Q: The target is an ArsR family transcriptional regulator from Microbacterium: MSSLPKSKPQIGGALDRGVAEDLARTLRAVADPTRLQILSIILGSLDERATVSQLADALGLRQPTVTHHVRILLDDGFITRQQDGKLGWLSVDPARRGAIEDFLQ

The starting design is a 78-residue minibinder: SKEEFVEELINKYWDKFVERVKELGGSADKMEVDDAFLDFLKAVTERVEEEDDDEKIEEIFEEQFPNLMKRAEELFNQ

In silico complex, binder last:
């Protein structure tokens, strides 16, 4: 438990280094025009989901390029993937949806 | 730049992988093909993240590519 100083310190304390590194990594995952477009397309799609093939067609990109960006979004927890039949469907992670919608306004 | 070089390698190895899948009678549209390539990308990008030398980056792809080829054979070679 700590108390506030009587006067403002000359300089403020730093964010924890580990927290800062995690935040920077997360922000870099969405600080990419293609990845923002992917998120926008998913949220605007029927049932708010899309396949890699649908994303590639919509963006005019090759499938492996989209797969690379999808991997980054998956690893950082912005989207999830679920198999339905023979297709892998990508959706925005529900915990992140509100923040993503705010970014895309 | 590193990102552009990595993208070129991803495209190069995708093309080689799909060529092999087709030789085995498979199709690039199959989810199992996407899964195999996603696993390959995960394996290489963990090592590529802290590497800046183009030659060493390509070596990482080359080291992992036989595993991808083996997956193609397991999926489609009766």

Where do they meet?

A: The binder's first two helices lie against the target's stretch from Arg62 to Arg71, mostly helical, and the strands and loop from Arg81 to Leu90. Every structure and every swap's effect here is inferred by computer prediction, not measured.

Q: The binder's Leu41, in helix 2, rests against target Thr67 and His68. Verdict on L41E?

A: Predicted beneficial, so this mutant becomes the running best. Glu41 still touches His68 and now hydrogen-bonds to it, suggesting that a polar partner suits that histidine. Binder Asp29 also picks up target Ser53, Leu87 and Gly88, while binder Glu7 and Met31 lose target Thr65 and Gly88, respectively.

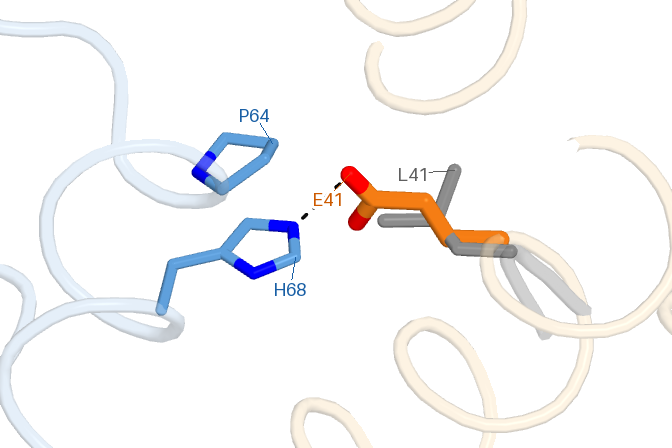
L41E by target Pro64 and His68, with the old binder laid onto the new pose, the old side chain gray, the new one orange and target residues blue. Dashes in these pictures mark polar contacts in a single prediction; the text counts only contacts that most of the models share.

Q: Binder Ile10, in helix 1, now only grazes target Pro64. Does I10Q weaken the interaction?

A: Yes, it is predicted to weaken it greatly. Gln10 grazes Pro64 too, but the hydrogen bonds from binder Met31 and Glu41 to target Gln83 and His68 disappear. Isoleucine may help keep the binder's helices in position.

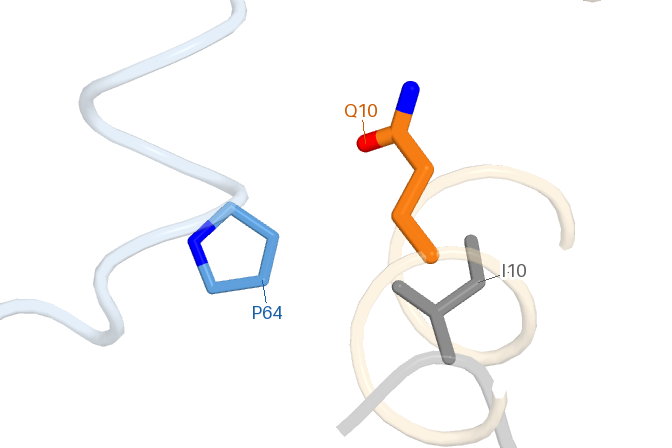
I10Q beside target Pro64.

Q: Binder Asn11 lies against target Arg62. In short, what is the expected effect of N11W?

A: Binding is expected to fall sharply. The mutant cannot be placed reliably on the target, so crowding by the large ring is only a guess.

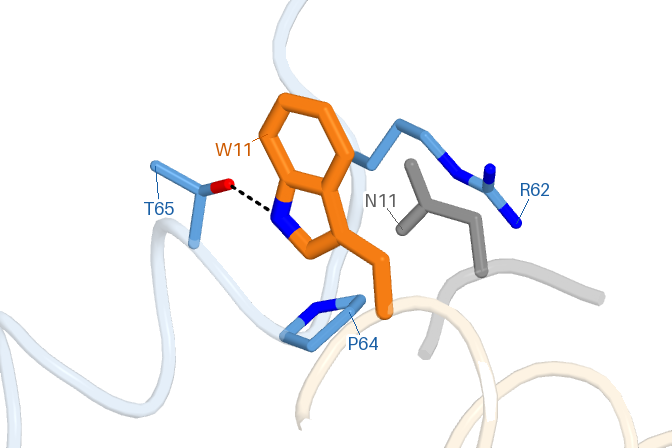
N11W with target Arg62, Pro64 and Thr65.

Q: Binder Glu7, in helix 1, no longer has a consistent target contact. Verdict on E7S?

A: About neutral in the prediction, and not kept. Ser7 finds no partner either, which may be why the change matters little.

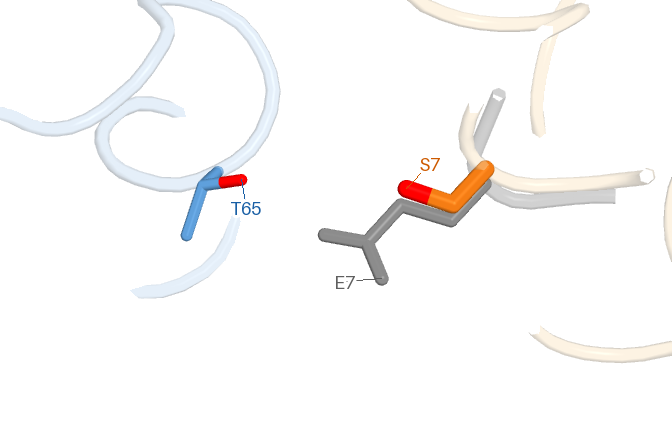
E7S near target Thr65.

Q: Binder Asp34, in helix 2, hydrogen-bonds to target Gln63. Does D34Y weaken the interaction?

A: Yes, severely, as modelled. No trustworthy arrangement of the complex emerges; tyrosine may be too bulky for this spot.

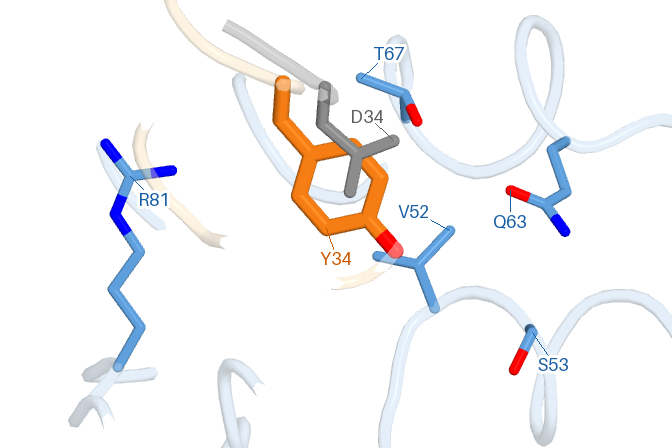
D34Y among target Val52, Ser53, Gln63, Thr67 and Arg81.

Q: Binder Phe37, in helix 2, presses on target Pro64. What should F37L do to binding?

A: It is expected to diminish it greatly. Leu37 makes no lasting target contact, and the binder's loop loses links to target Gln63, Leu87 and Gly88. Aromatic faces stack well on proline rings, and leucine probably cannot stand in.

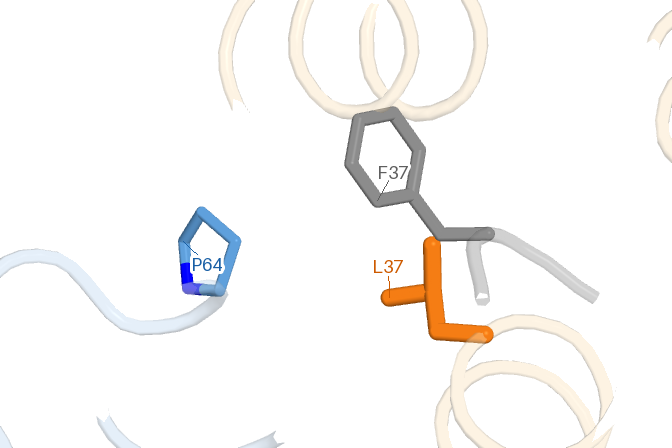
F37L beside target Pro64.

Q: Binder Asp15, in helix 1, forms a salt bridge with target Arg62. Verdict on D15Q?

A: Predicted to be strongly detrimental. The binder's placement becomes uncertain, plausibly because neutral glutamine cannot replace the charge pairing.

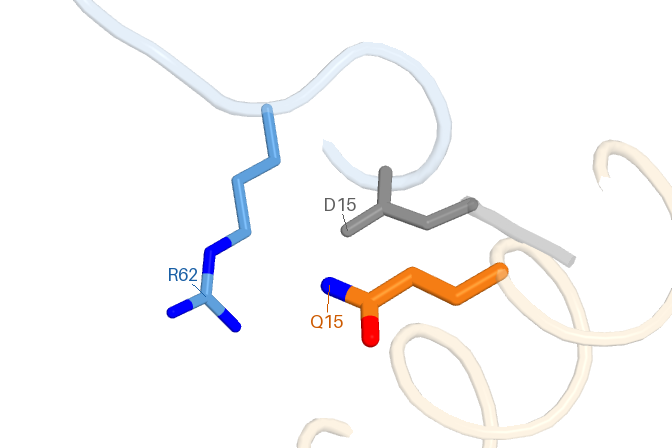
D15Q beside target Arg62.

Q: Back to binder Asp34 and its hydrogen bond to target Gln63. Does D34M weaken the interaction?

A: Yes, the computed interaction is far weaker. Met34 touches target Thr67 and Arg81, while binder Ala28 loses its backbone hydrogen bond to Gln63. Taken with tyrosine, this suggests that large, mostly nonpolar side chains fit these polar surroundings poorly.

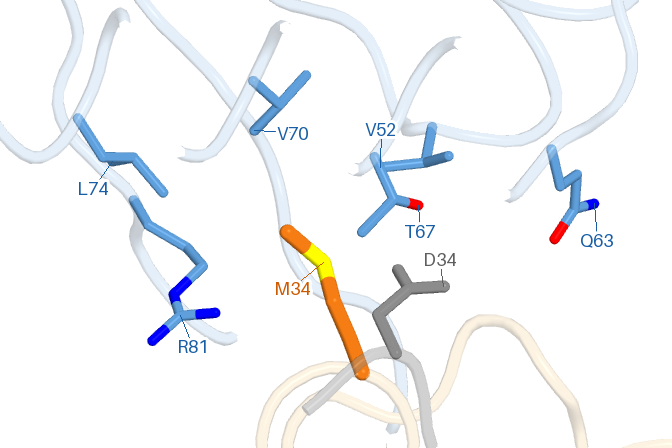
D34M among target Val52, Gln63, Thr67 and Arg81.

Q: Binder Trp14, in helix 1, covers target Gln63 and Pro64. What is the expected effect of W14F?

A: Much weaker predicted binding, with no dependable pose to inspect. Phenylalanine is still aromatic, so tryptophan's broader ring may be what counts.

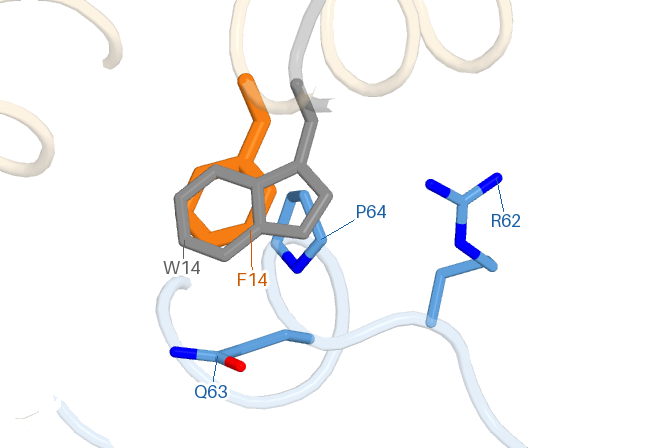
W14F with target Arg62, Gln63 and Pro64.

Q: Ser27, in the binder's loop, has no regular target partner. Verdict on S27K?

A: Heavily detrimental, by prediction. The complex has no clear arrangement, and the contacts do not explain why.

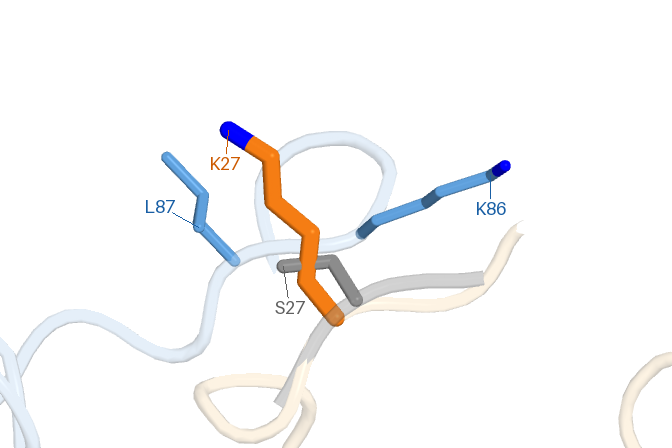
S27K near target Lys86 and Leu87.

Q: Binder Phe37 still sits on target Pro64. Does F37V weaken the interaction?

A: Yes, the predicted loss is large. Val37 holds no target contact, and binder Asp34 and Glu41 lose their hydrogen bonds to target Gln63 and His68. Like leucine, valine seems to lack the ring's reach.

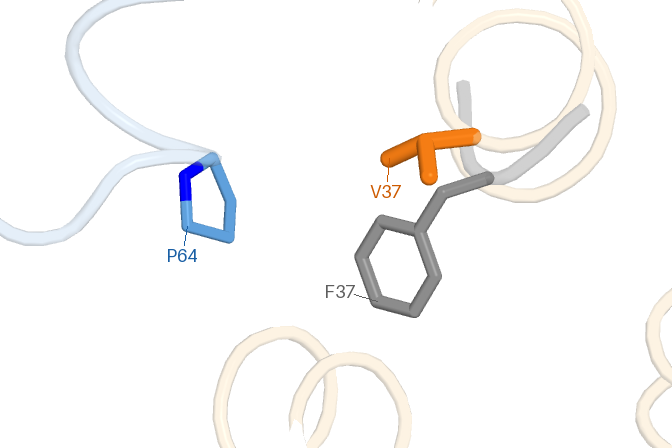
F37V beside target Pro64.

Q: Binder Met69, in helix 3, makes no stable contact with the target. Briefly, what should M69L do?

A: It is expected to have essentially no effect, and is not carried forward. Leu69 also stays clear of the target, where one hydrophobic side chain probably serves about as well as the other.

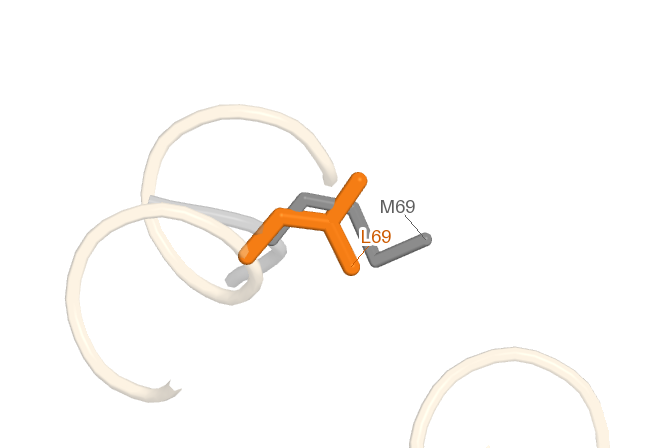
M69L, with no target residue close enough to draw.

Q: Binder Met31, in helix 2, leans on target Arg81 and Gln83, and its backbone hydrogen-bonds to Gln83. Verdict on M31A?

A: Predicted detrimental. Ala31 instead touches target Leu87 and bonds backbone to backbone with Lys86, while binder Glu41 loses target His68. Removing bulk here may let the binder shift.

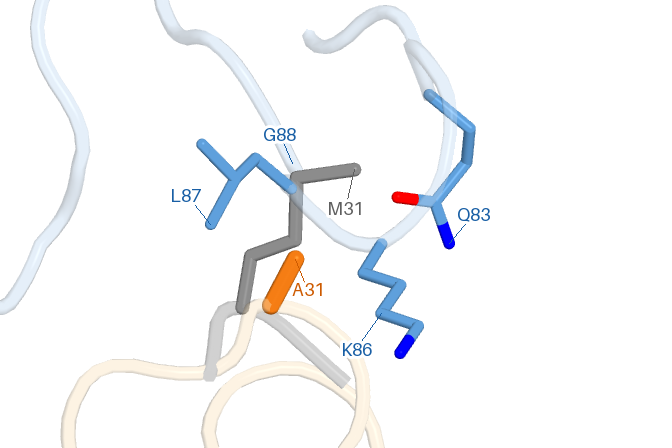
M31A by target Gln83, Lys86, Leu87 and Gly88, with the old binder laid onto the new pose.

Q: Binder Asp34 retains its hydrogen bond to target Gln63. Does D34Q weaken the interaction?

A: No, the modelled interaction tightens, and D34Q joins L41E in the running best. Gln34 settles against target Val52 without the Gln63 bond, so that bond appears dispensable. Binder Asp29 gains contact with target Thr51 and hydrogen bonds to the backbone of Val52 and Ser53. Binder Ala28 loses its Gln63 bond, just as with methionine, so that loss alone cannot explain the methionine result. Glutamine may work by adding reach while staying polar.

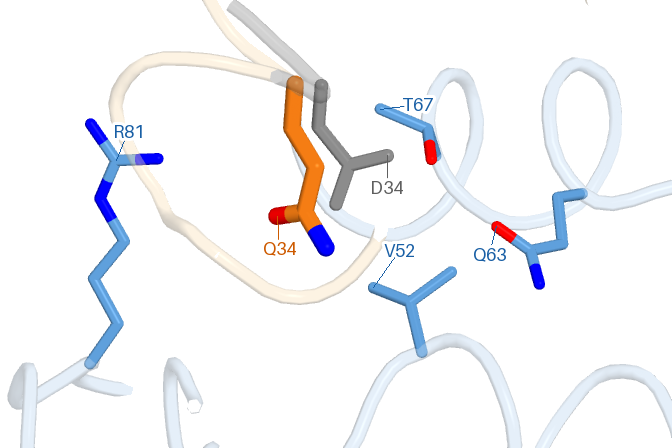
D34Q among target Val52, Gln63, Thr67 and Arg81.

Q: Binder Met31 now touches target Arg81, Gln82, Gln83 and Gly88. What is the expected effect of M31F?

A: It is expected to enhance binding, and this mutant becomes the running best. Phe31 keeps those contacts and the backbone bond to Gln83, and adds target Trp89 and Leu90. Binder Asn11 and Ser27 gain hydrogen bonds to target Arg62 and Lys86, respectively. Alongside the alanine result, this suggests that the strands reward broad hydrophobic coverage.

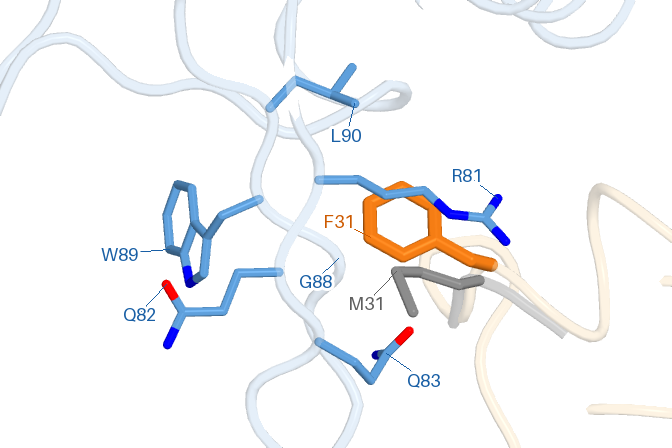
M31F with target Arg81, Gln82, Gln83, Gly88, Trp89 and Leu90.

Q: Gly25, in the binder's loop, just brushes target Lys86. Verdict on G25S?

A: Predicted to be strongly detrimental. Ser25 brushes Lys86 too, so the contacts offer no explanation. The loop may need a backbone shape that glycine adopts more easily.

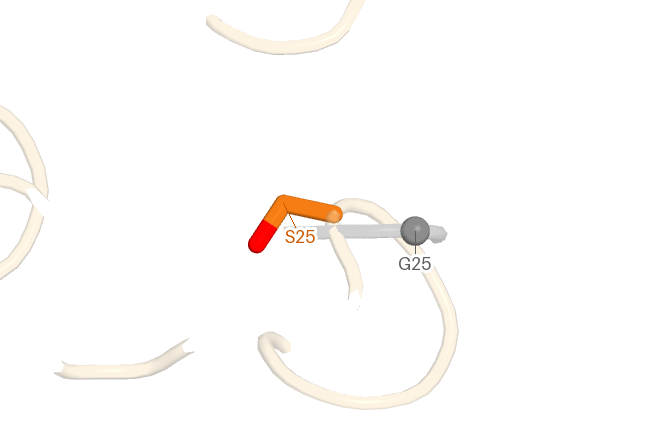
G25S, with no target residue near enough to draw.

Q: Which design comes out best overall?

A: The one carrying L41E, D34Q and M31F, predicted to bind far better than the start: SKEEFVEELINKYWDKFVERVKELGGSADKFEVQDAFLDFEKAVTERVEEEDDDEKIEEIFEEQFPNLMKRAEELFNQ

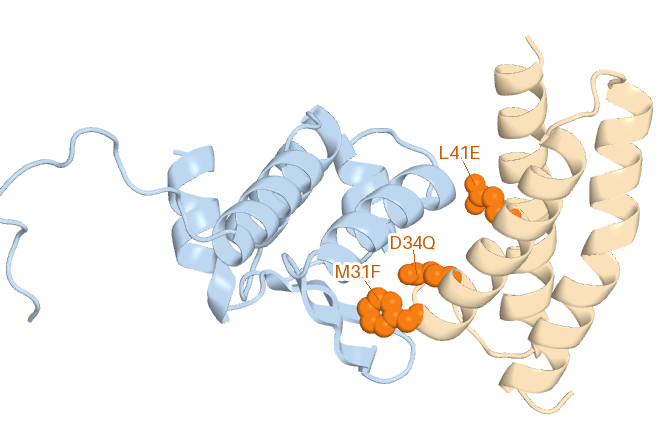
The whole final complex, with the target pale blue, the binder pale orange and the side chains that differ from the start as orange spheres.

Q: What does this target want from a binder?

A: The predictions favor aromatic cover in two places: binder Trp14 and Phe37 around target Pro64, and binder Phe31 across the target's strands. They also favor acidic partners, with binder Asp15 facing target Arg62 and binder Glu41 facing target His68, and a slender polar glutamine at binder position 34, against target Val52. Binder Asp35 pairs with target Arg71 and Arg81, and binder Asp29 bonds to target Ser53 and Gly88, though no swap tests either.

On the binder, the predictions argue against smaller side chains at 14, 31 and 37, losing the charge at 15, tyrosine or methionine at 34, and tryptophan at 11. They also favor keeping Ile10, Gly25 and Ser27: having little contact with the target does not make a residue free to change.